A phenylalanine, set on a β-strand beside an aspartate, was the landmark of the site addressed on this target, a DUF5629 domain-containing protein from Pseudomonas saxonica. The binder was a nanobody. All structures and binding effects described here were computed, not measured, and may be mistaken.

Target sequence: MSESNQTLRATLETSDMVVIDGLYAFDFSMDEKGLFIIAMEGRVEKRWNFTAAQIEAAVFNDQLQSWLLNGDAGEHRLVCSNAFTGNNNDEESEVADEA

Starting nanobody: QVQLVESGGGLVQPGGSLRLSCAASGFDFSTVAINWYRQVPGQGLEWVTSISTKGKLIYADSVKGRFTVSRDNPKSTVSLQMNSLKPEDTGVYYCMAYDRRSKELFHWGQGTQVTVSS

Computed backbone of the complex, before any changes:
């Protein structure tokens, strides 16, 4: 497997969605200085900022299927995905019936 | 003045359908993502679905295949079609607009009640 070349930074560059500590982020952005994430916890917005060094130190945990990222308040779990779901069930889209 | 107004809630039997609408005014609708949340009795506020400025669709696992979100930028609306409704879908549904350019600007609607019961 080529996971040794897969980094959190590379994963985030192709991701549409981030879940941090089980909270769906309604925005995230990344540049050379760091990563910004914002999500709702109940009615309270929560914001996270991670430095470039913190991003580079992140490791993927196979059992949790998530990235472990240490920030100012300790360790965080990030799930990164493309949360695009097939948007119709036309004739060629019967894959959803697989068992 | 920025406003988001949800509508279309009501009482429906299990297996039924409802179509919610989120109507926006007072800002450039094409610049925001729209997120749907619900306040479910006993579970707190739960994310349901999102639609990006470019039309990318994201659904919570609990509603995939049953709910469809869409947007109509000329009319400044987002619709949430809810099919095959279950009692656990009962709650107050809120739309929330977020403009990532400002990162400080998001707006909530007042909510619309959905009740799924026999």
């Amino acid at each position: 497997m080529s996971e040794s070349n897969q980094t959190l930074r590379a994963t985030l560059e192709t991701s549409d969605m981030v879940v941090i500590d089980g909270l769906y982020a309604f925005d995230f952005s990344m540049d050379e200085k760091g990563l910004f994430i914002i999500a709702m916890e109940g009615r309270v917005e929560k914001r996270w900022n991670f430095t470039a060094a913190q991003i580079e130190a992140a490791v993927f945990n196979d059992q949790l299927q998530s990235w472990l990222l240490n920030g100012d308040a300790g360790e965080h779990r990030l799930v990164c995905s493309n949360a695009f779901t097939g948007n119709n069930n036309d004739e060629e889209s019967e894959v959803a019936d697989e068992a | 003045q920025v406003q988001l107004v949800e509508s279309g809630g009501g009482l429906v039997q299990p297996g039924g359908s409802l179509r919610l609408s989120c109507a926006a005014s007072g800002f450039d609708f094409s610049t925001v993502a729209i997120n749907w949340y619900r306040q479910v009795p006993g579970q707190g506020l739960e994310w349901v679905t999102s639609i990006s400025t470019k039309g990318k669709l994201i659904y919570a696992d609990s509603v995939k295949g049953r709910f469809t979100v869409s947007r109509d930028n000329p009319k400044s609306t987002v619709s949430l079609q809810m099919n095959s409704l279950k009692p656990e879908d009962t709650g107050v549904y809120y739309c929330m607009a977020y403009d990532r350019r400002s990162k400080e600007l998001f707006h909530w609607g007042q909510g619309t009640q959905v009740t799924v019961s026999s």

Residues are numbered sequentially along each chain, not by an antibody scheme. Initially, the nanobody's CDR3 lay across target F26, D27 and S29, its CDR2 reached target D16, M17 and Y24, and its framework covered target M40. Each mutant was compared with the template, the best design up to that point.

## Mutant 1: L57Y and K103R

L57Y with K103R left predicted binding about the same, and neither was kept. In CDR2, leucine had only grazed the target, whereas tyrosine, in a shifted pose, packed along the target loop from F84 to N88 and formed a backbone hydrogen bond with F84. In CDR3, arginine reproduced lysine's contacts with target S29, F36 and R47. The added contact brought no net gain.

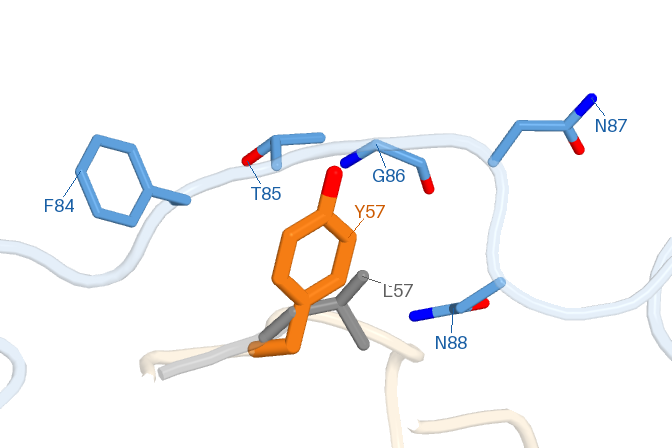
L57Y beside target F84 to N88, with the old binder overlaid on the new pose (old side chain gray, new orange, target residues blue). These views use one predicted model apiece and draw its polar contacts as dashes; the text goes by what most predictions agree on, which may be fewer bonds.

## Mutant 2: N35V and E104N

The N35V and E104N mutant was a poorer predicted binder. The pose moved, and valine in CDR1 packed against target F26, which asparagine had only brushed, as did nanobody L105. CDR3 position 104 went from no stable contact to a faint one with target R47. These contacts did not explain the loss.

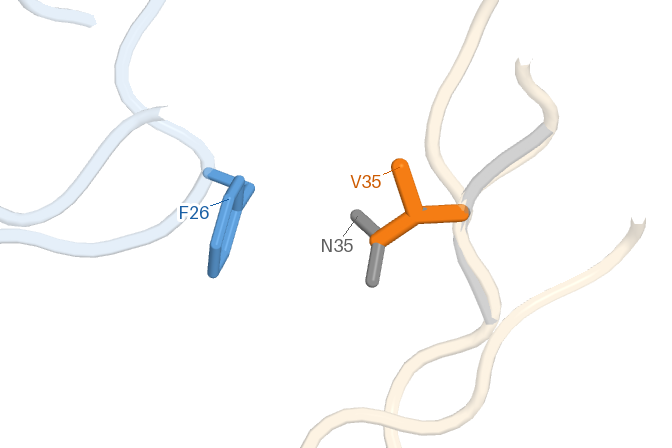
N35V near target F26, with the old binder overlaid on the new pose.

## Mutant 3: L57I and Y98F

Together, L57I and Y98F were predicted to weaken binding, and no reliable pose emerged. L57 had been peripheral, but Y98 in CDR3 had packed on target F26 and D27 and hydrogen-bonded to D27. Phenylalanine lacks the hydroxyl suited to that bond, a plausible cause, though the isoleucine may have contributed.

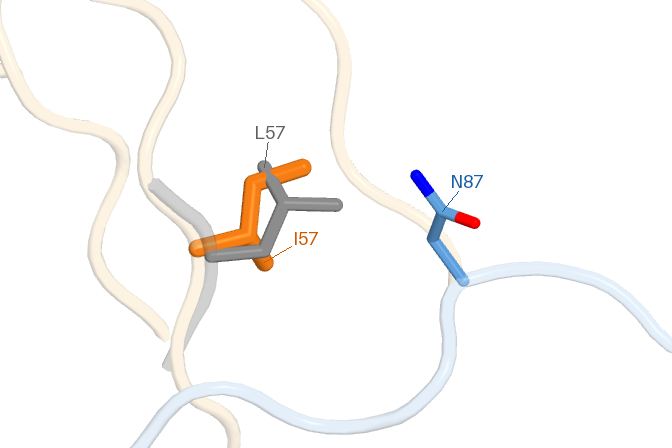
L57I near target N87, with the mutant overlaid on the template's pose.

## Mutant 4: S50I and K103W

S50I plus K103W came out level in the prediction, so the template stayed. Isoleucine in CDR2 gave up serine's hydrogen bond to target Y24, and tryptophan traded lysine's contacts for a light touch on target R47. As the pose shifted, nanobody W47 gained packing on target M17 and nanobody I58 on target D16, perhaps offsetting those losses.

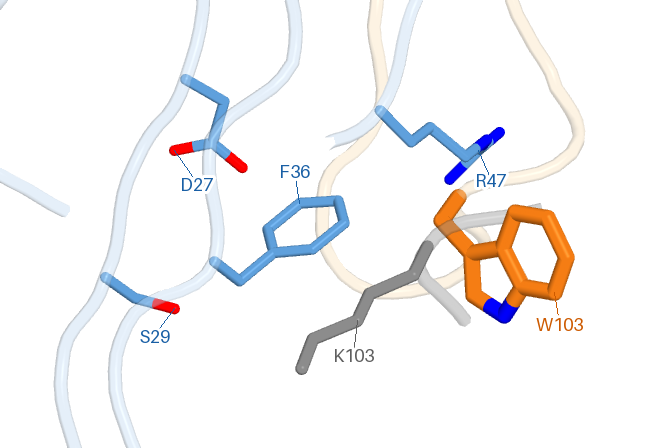
K103W with target D27, S29, F36 and R47.

## Mutant 5: Y98H and R100K

The calculation disfavored Y98H with R100K and could not place the mutant confidently. Both original CDR3 residues had held target D27, R100 through a salt bridge, and R100 had also hydrogen-bonded to the backbone of target F28. Histidine is shorter than tyrosine, and lysine lacks arginine's forked tip, so either may have fitted this arrangement less well.

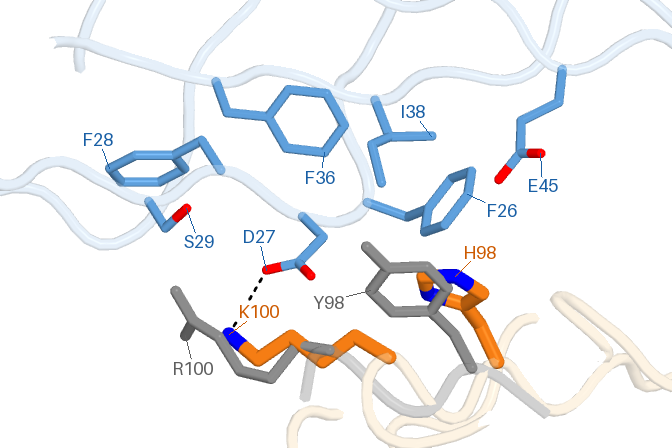
Y98H and R100K among target residues including F26, D27 and F28.

## Mutant 6: I58N and K103R

I58N combined with K103R was predicted to strengthen binding, and this mutant became the template. In an adjusted pose, asparagine in CDR2 kept isoleucine's packing on target M17 and A83 but left target Y24, while nanobody W47 gained target M17. Arginine again preserved lysine's hydrogen bonds to target S29 and R47 and its packing on F36. K103R had brought no gain alongside L57Y, which hinted at a role for I58N without isolating it.

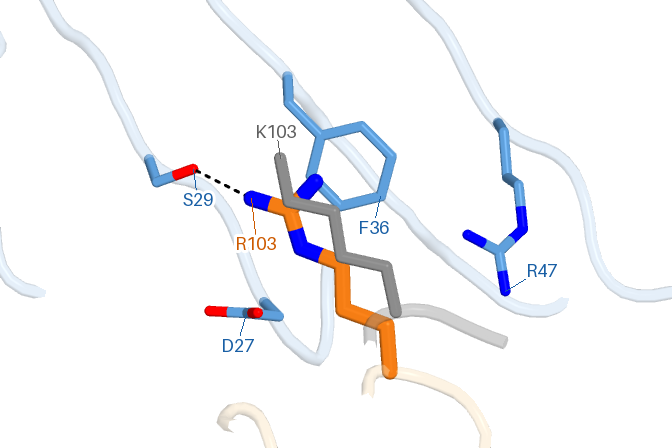
K103R with target D27, S29, F36 and R47.

## Mutant 7: N35R and R100G

N35R and R100G came out far behind in the prediction, with no dependable pose. Glycine removed the side chain that had paired with target D27. Arginine at 35 put a long, charged group where asparagine had just reached target F26, and evidently could not make up for the missing one.

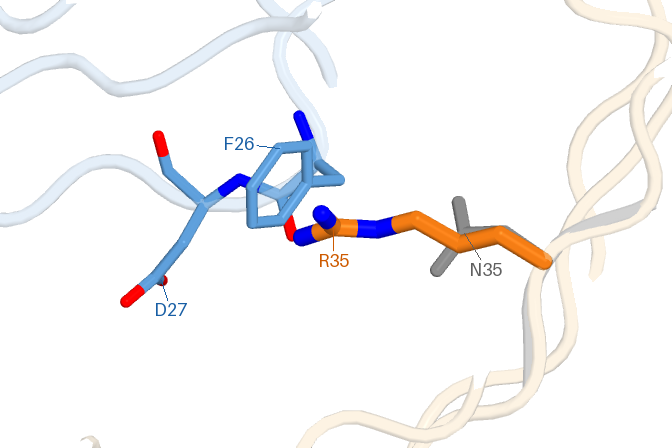
N35R near target F26 and D27, with the mutant overlaid on the template's pose.

## Mutant 8: S50E and K56R

Predicted binding was essentially unchanged by S50E and K56R, and these CDR2 changes were set aside. Serine had skimmed target M17, whereas glutamate packed on and hydrogen-bonded to target Y24. Arginine lost lysine's packing on target A83. The shifted pose gave nanobody R103 a salt bridge with target D27 but cost the bonds from nanobody R100 and L57 to the target backbone. Gains and losses apparently cancelled.

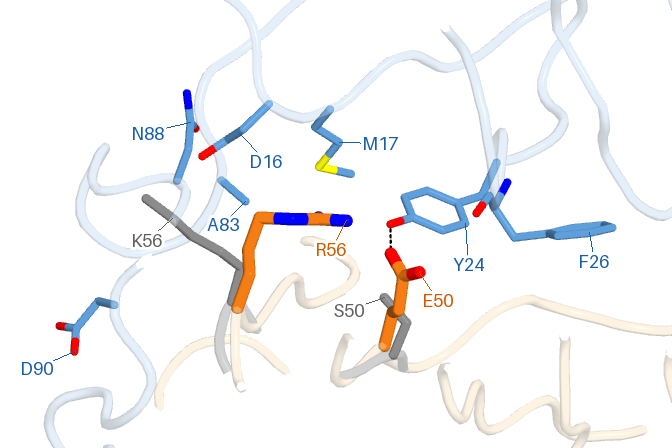
S50E and K56R with target residues including D16, M17, Y24 and A83.

## Mutant 9: M96E and F106W

M96E with F106W, both in CDR3, was predicted to diminish binding sharply, and the pose became uncertain. Methionine had packed on target F26, and a carboxylate is a costly group to bury against such a ring. F106 had made no lasting contact in this template, although tryptophan's bulk could also have interfered.

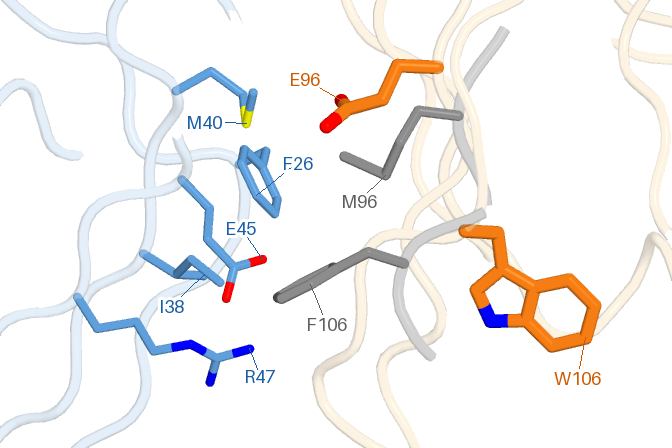
M96E and F106W with target F26, I38, M40, E45 and R47.

## Mutant 10: N35T and F106N

The pair N35T and F106N gave a much poorer predicted binder. The pose shifted, yet threonine grazed target F26 as asparagine had, and N106 made only faint contacts with target F26, M40 and E45. The contacts offered little explanation, though the lost ring at 106 may have supported CDR3 itself.

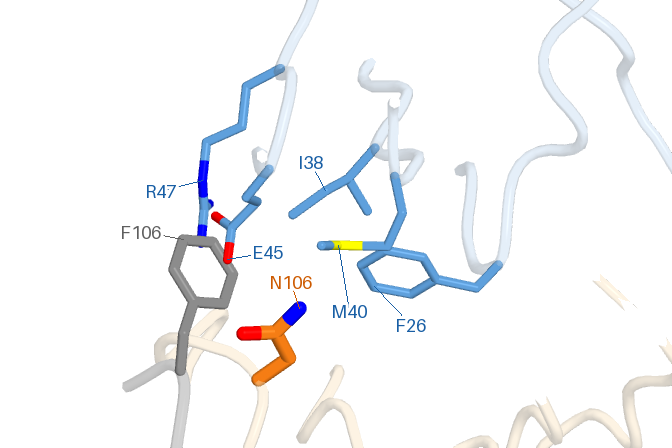
F106N with target F26, I38, M40, E45 and R47.

## Mutant 11: L57T and Y98G

L57T and Y98G were strongly disfavored by the calculation, which found no convincing pose. In this template L57 had bonded to target F84 through its backbone, which threonine could in principle also do. Glycine, however, removed the whole side chain that had joined target F26 and D27, making it the likelier cause.

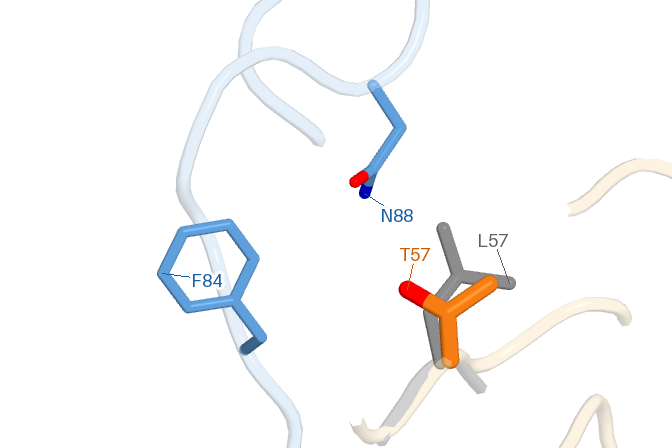
L57T near target F84 and N88, with the mutant overlaid on the template's pose.

## Mutant 12: Y59Q and R100W

With Y59Q and R100W, the nanobody came out behind in the prediction. Glutamine in CDR2 lost tyrosine's packing on target F84, and the neighboring L57 backbone bond disappeared as the pose moved. Tryptophan, being uncharged, could form no salt bridge and scarcely met target D27. Both loops had thus given up contacts.

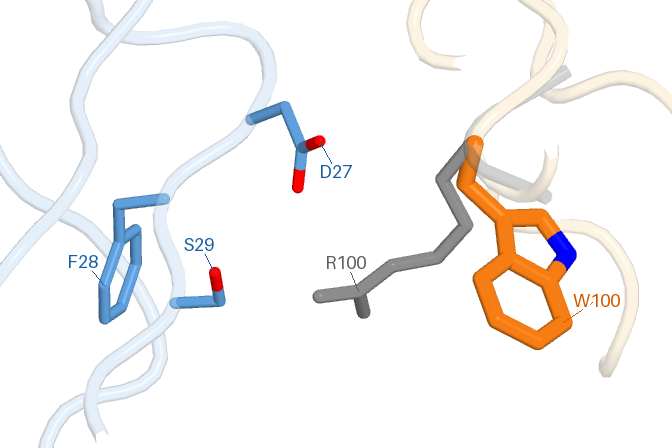
R100W with target D27, F28 and S29.

## Mutant 13: M96I and R103L

M96I and R103L were predicted to weaken binding greatly. Isoleucine still packed on target F26, but leucine lost arginine's hold on target S29, F36 and R47, only brushing the last. In the altered pose, nanobody Y37 moved from target M40 to F26, and Y98 lost its hydrogen bond to target D27. Since mutant 4 had tolerated similar losses at 103, this wider rearrangement may have mattered more.

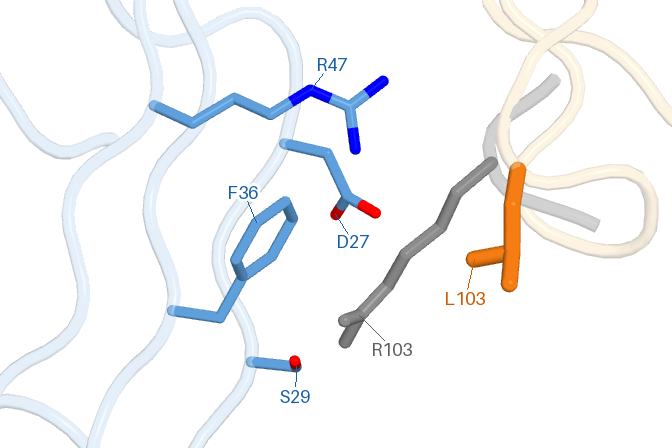
R103L with target D27, S29, F36 and R47.

## Mutant 14: L57P and F106Y

The L57P and F106Y mutant was a better predicted binder and replaced the template. Proline, which has no backbone NH, lost the bond to target F84 and only skimmed target A83. Tyrosine, like phenylalanine, made no stable target contact. Neither change explained the gain directly, but the pose shifted, and proline may have stiffened CDR2. In the new template, nanobody K56 formed a salt bridge with target D16, and nanobody E104 formed one with target R47.

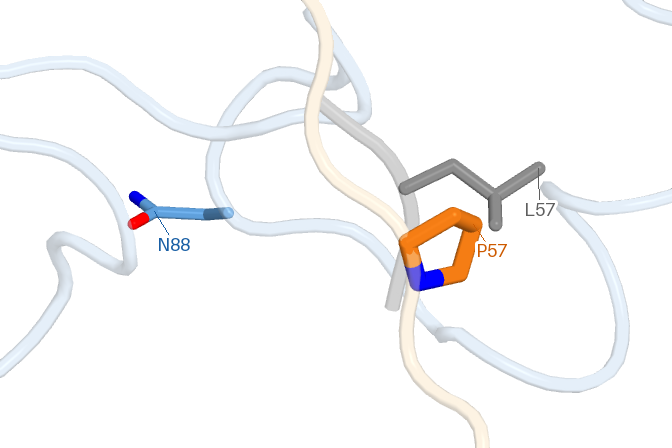
L57P near target N88.

## Mutant 15: K56R and Y98L

K56R paired with Y98L fell far behind in the prediction and could not be placed reliably. Arginine kept the charge that had faced target D16 and had been tolerated in mutant 8, albeit on an earlier template. Suspicion therefore fell on leucine, which lacked the ring and hydroxyl that Y98 had presented to target F26, D27 and now I38.

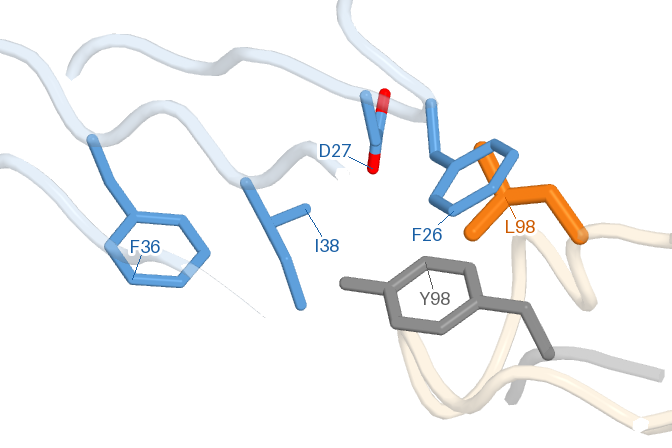
Y98L with target F26, D27, F36 and I38.

## Mutant 16: N35Y and K56G

A large drop in predicted binding followed N35Y and K56G. Tyrosine went well beyond asparagine's light touch, packing on target Y24 and F26 and hydrogen-bonding to the F26 backbone. Glycine, though, abandoned the salt bridge with target D16. The pose shifted, and nanobody Q39, N58 and A60 lost contacts with target R43, M17 and Y24, respectively. The local gain may have come at the expense of the wider fit.

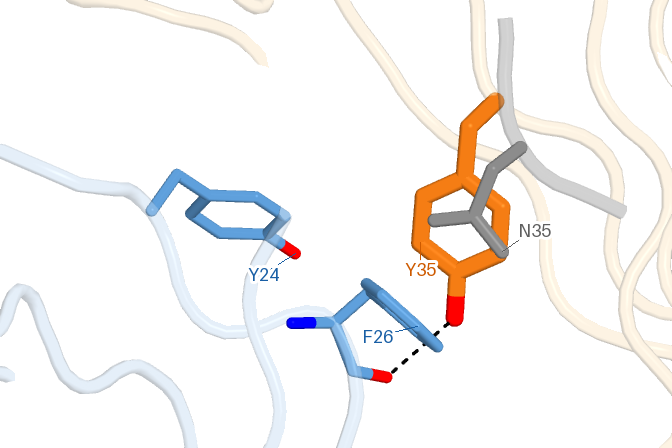
N35Y with target Y24 and F26.

## Mutant 17: K56H and Y98H

The calculation heavily disfavored K56H with Y98H and gave no trustworthy pose. Histidine, shorter than lysine and mostly uncharged at neutral pH, was an unlikely salt-bridge partner for target D16. At 98 it probably lacked tyrosine's reach between target F26 and D27. The two effects could not be separated.

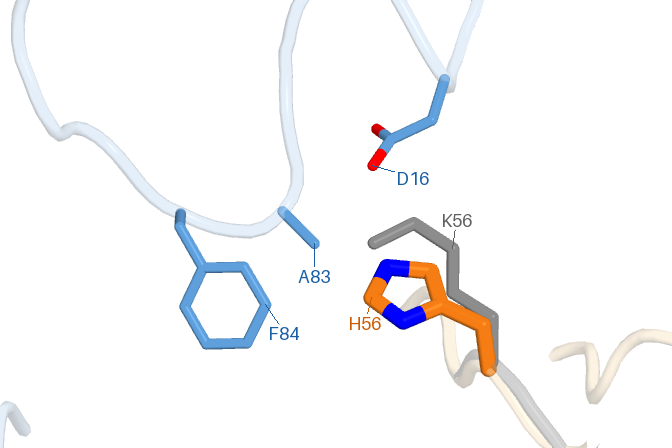
K56H near target D16, A83 and F84, with the mutant overlaid on the template's pose.

## Mutant 18: E104F and L105N

E104F and L105N, neighbors in CDR3, were predicted to diminish binding. Phenylalanine gave up the salt bridge with target R47, and asparagine lost leucine's faint contacts with target M40 and E45. As the pose moved, nanobody R103 lost its hydrogen bonds to target S29 and R47. A new one from nanobody Y106 to target E45 apparently did not compensate.

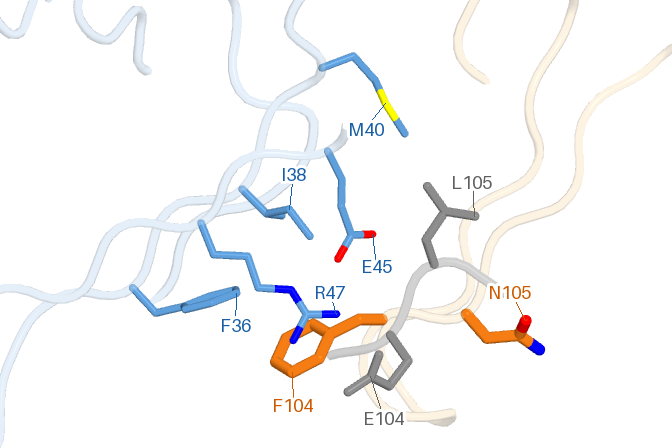
E104F and L105N with target F36, I38, M40, E45 and R47.

## The resulting design

Mutant 14 was the best design overall, carrying L57P, I58N, K103R and F106Y. It was a far better predicted binder than the starting nanobody, although its interface was modelled with only moderate confidence.

Final nanobody: QVQLVESGGGLVQPGGSLRLSCAASGFDFSTVAINWYRQVPGQGLEWVTSISTKGKPNYADSVKGRFTVSRDNPKSTVSLQMNSLKPEDTGVYYCMAYDRRSRELYHWGQGTQVTVSS

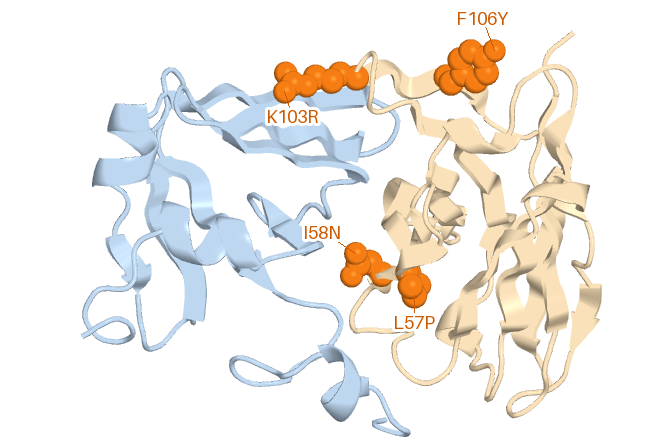
The final complex, with the target pale blue, the nanobody pale orange and side chains that differ from the start as orange spheres.

## What the target wanted

The predictions favored a binder that covered target F26 and bonded to the neighboring D27. Nanobody M96 supplied nonpolar packing, Y98 a ring and hydroxyl, and R100 a positive charge. Every mutant altering one of these fared worse, even with conservative replacements, though each also carried a second change.

Around that center, the calculation favored a positive residue at 56 facing target D16, an acidic one at 104 facing target R47, and arginine or lysine at 103 to reach target S29 and F36. The large framework side chains Y37, L45, W47 and W108 covered target M40, G42, R43, M17 and Y24. The gains came with proline at 57 and asparagine at 58, each accompanied by a conservative CDR3 change, and in the final model N58 hydrogen-bonded to the backbone of target D16.

The predictions argued against burying charge beside target F26, removing the partners of target D16, D27 and R47, replacing nanobody N35, or straying from phenylalanine or tyrosine at 106. Extra contact at one position was no guarantee of better predicted binding when the rest of the interface had to move with it.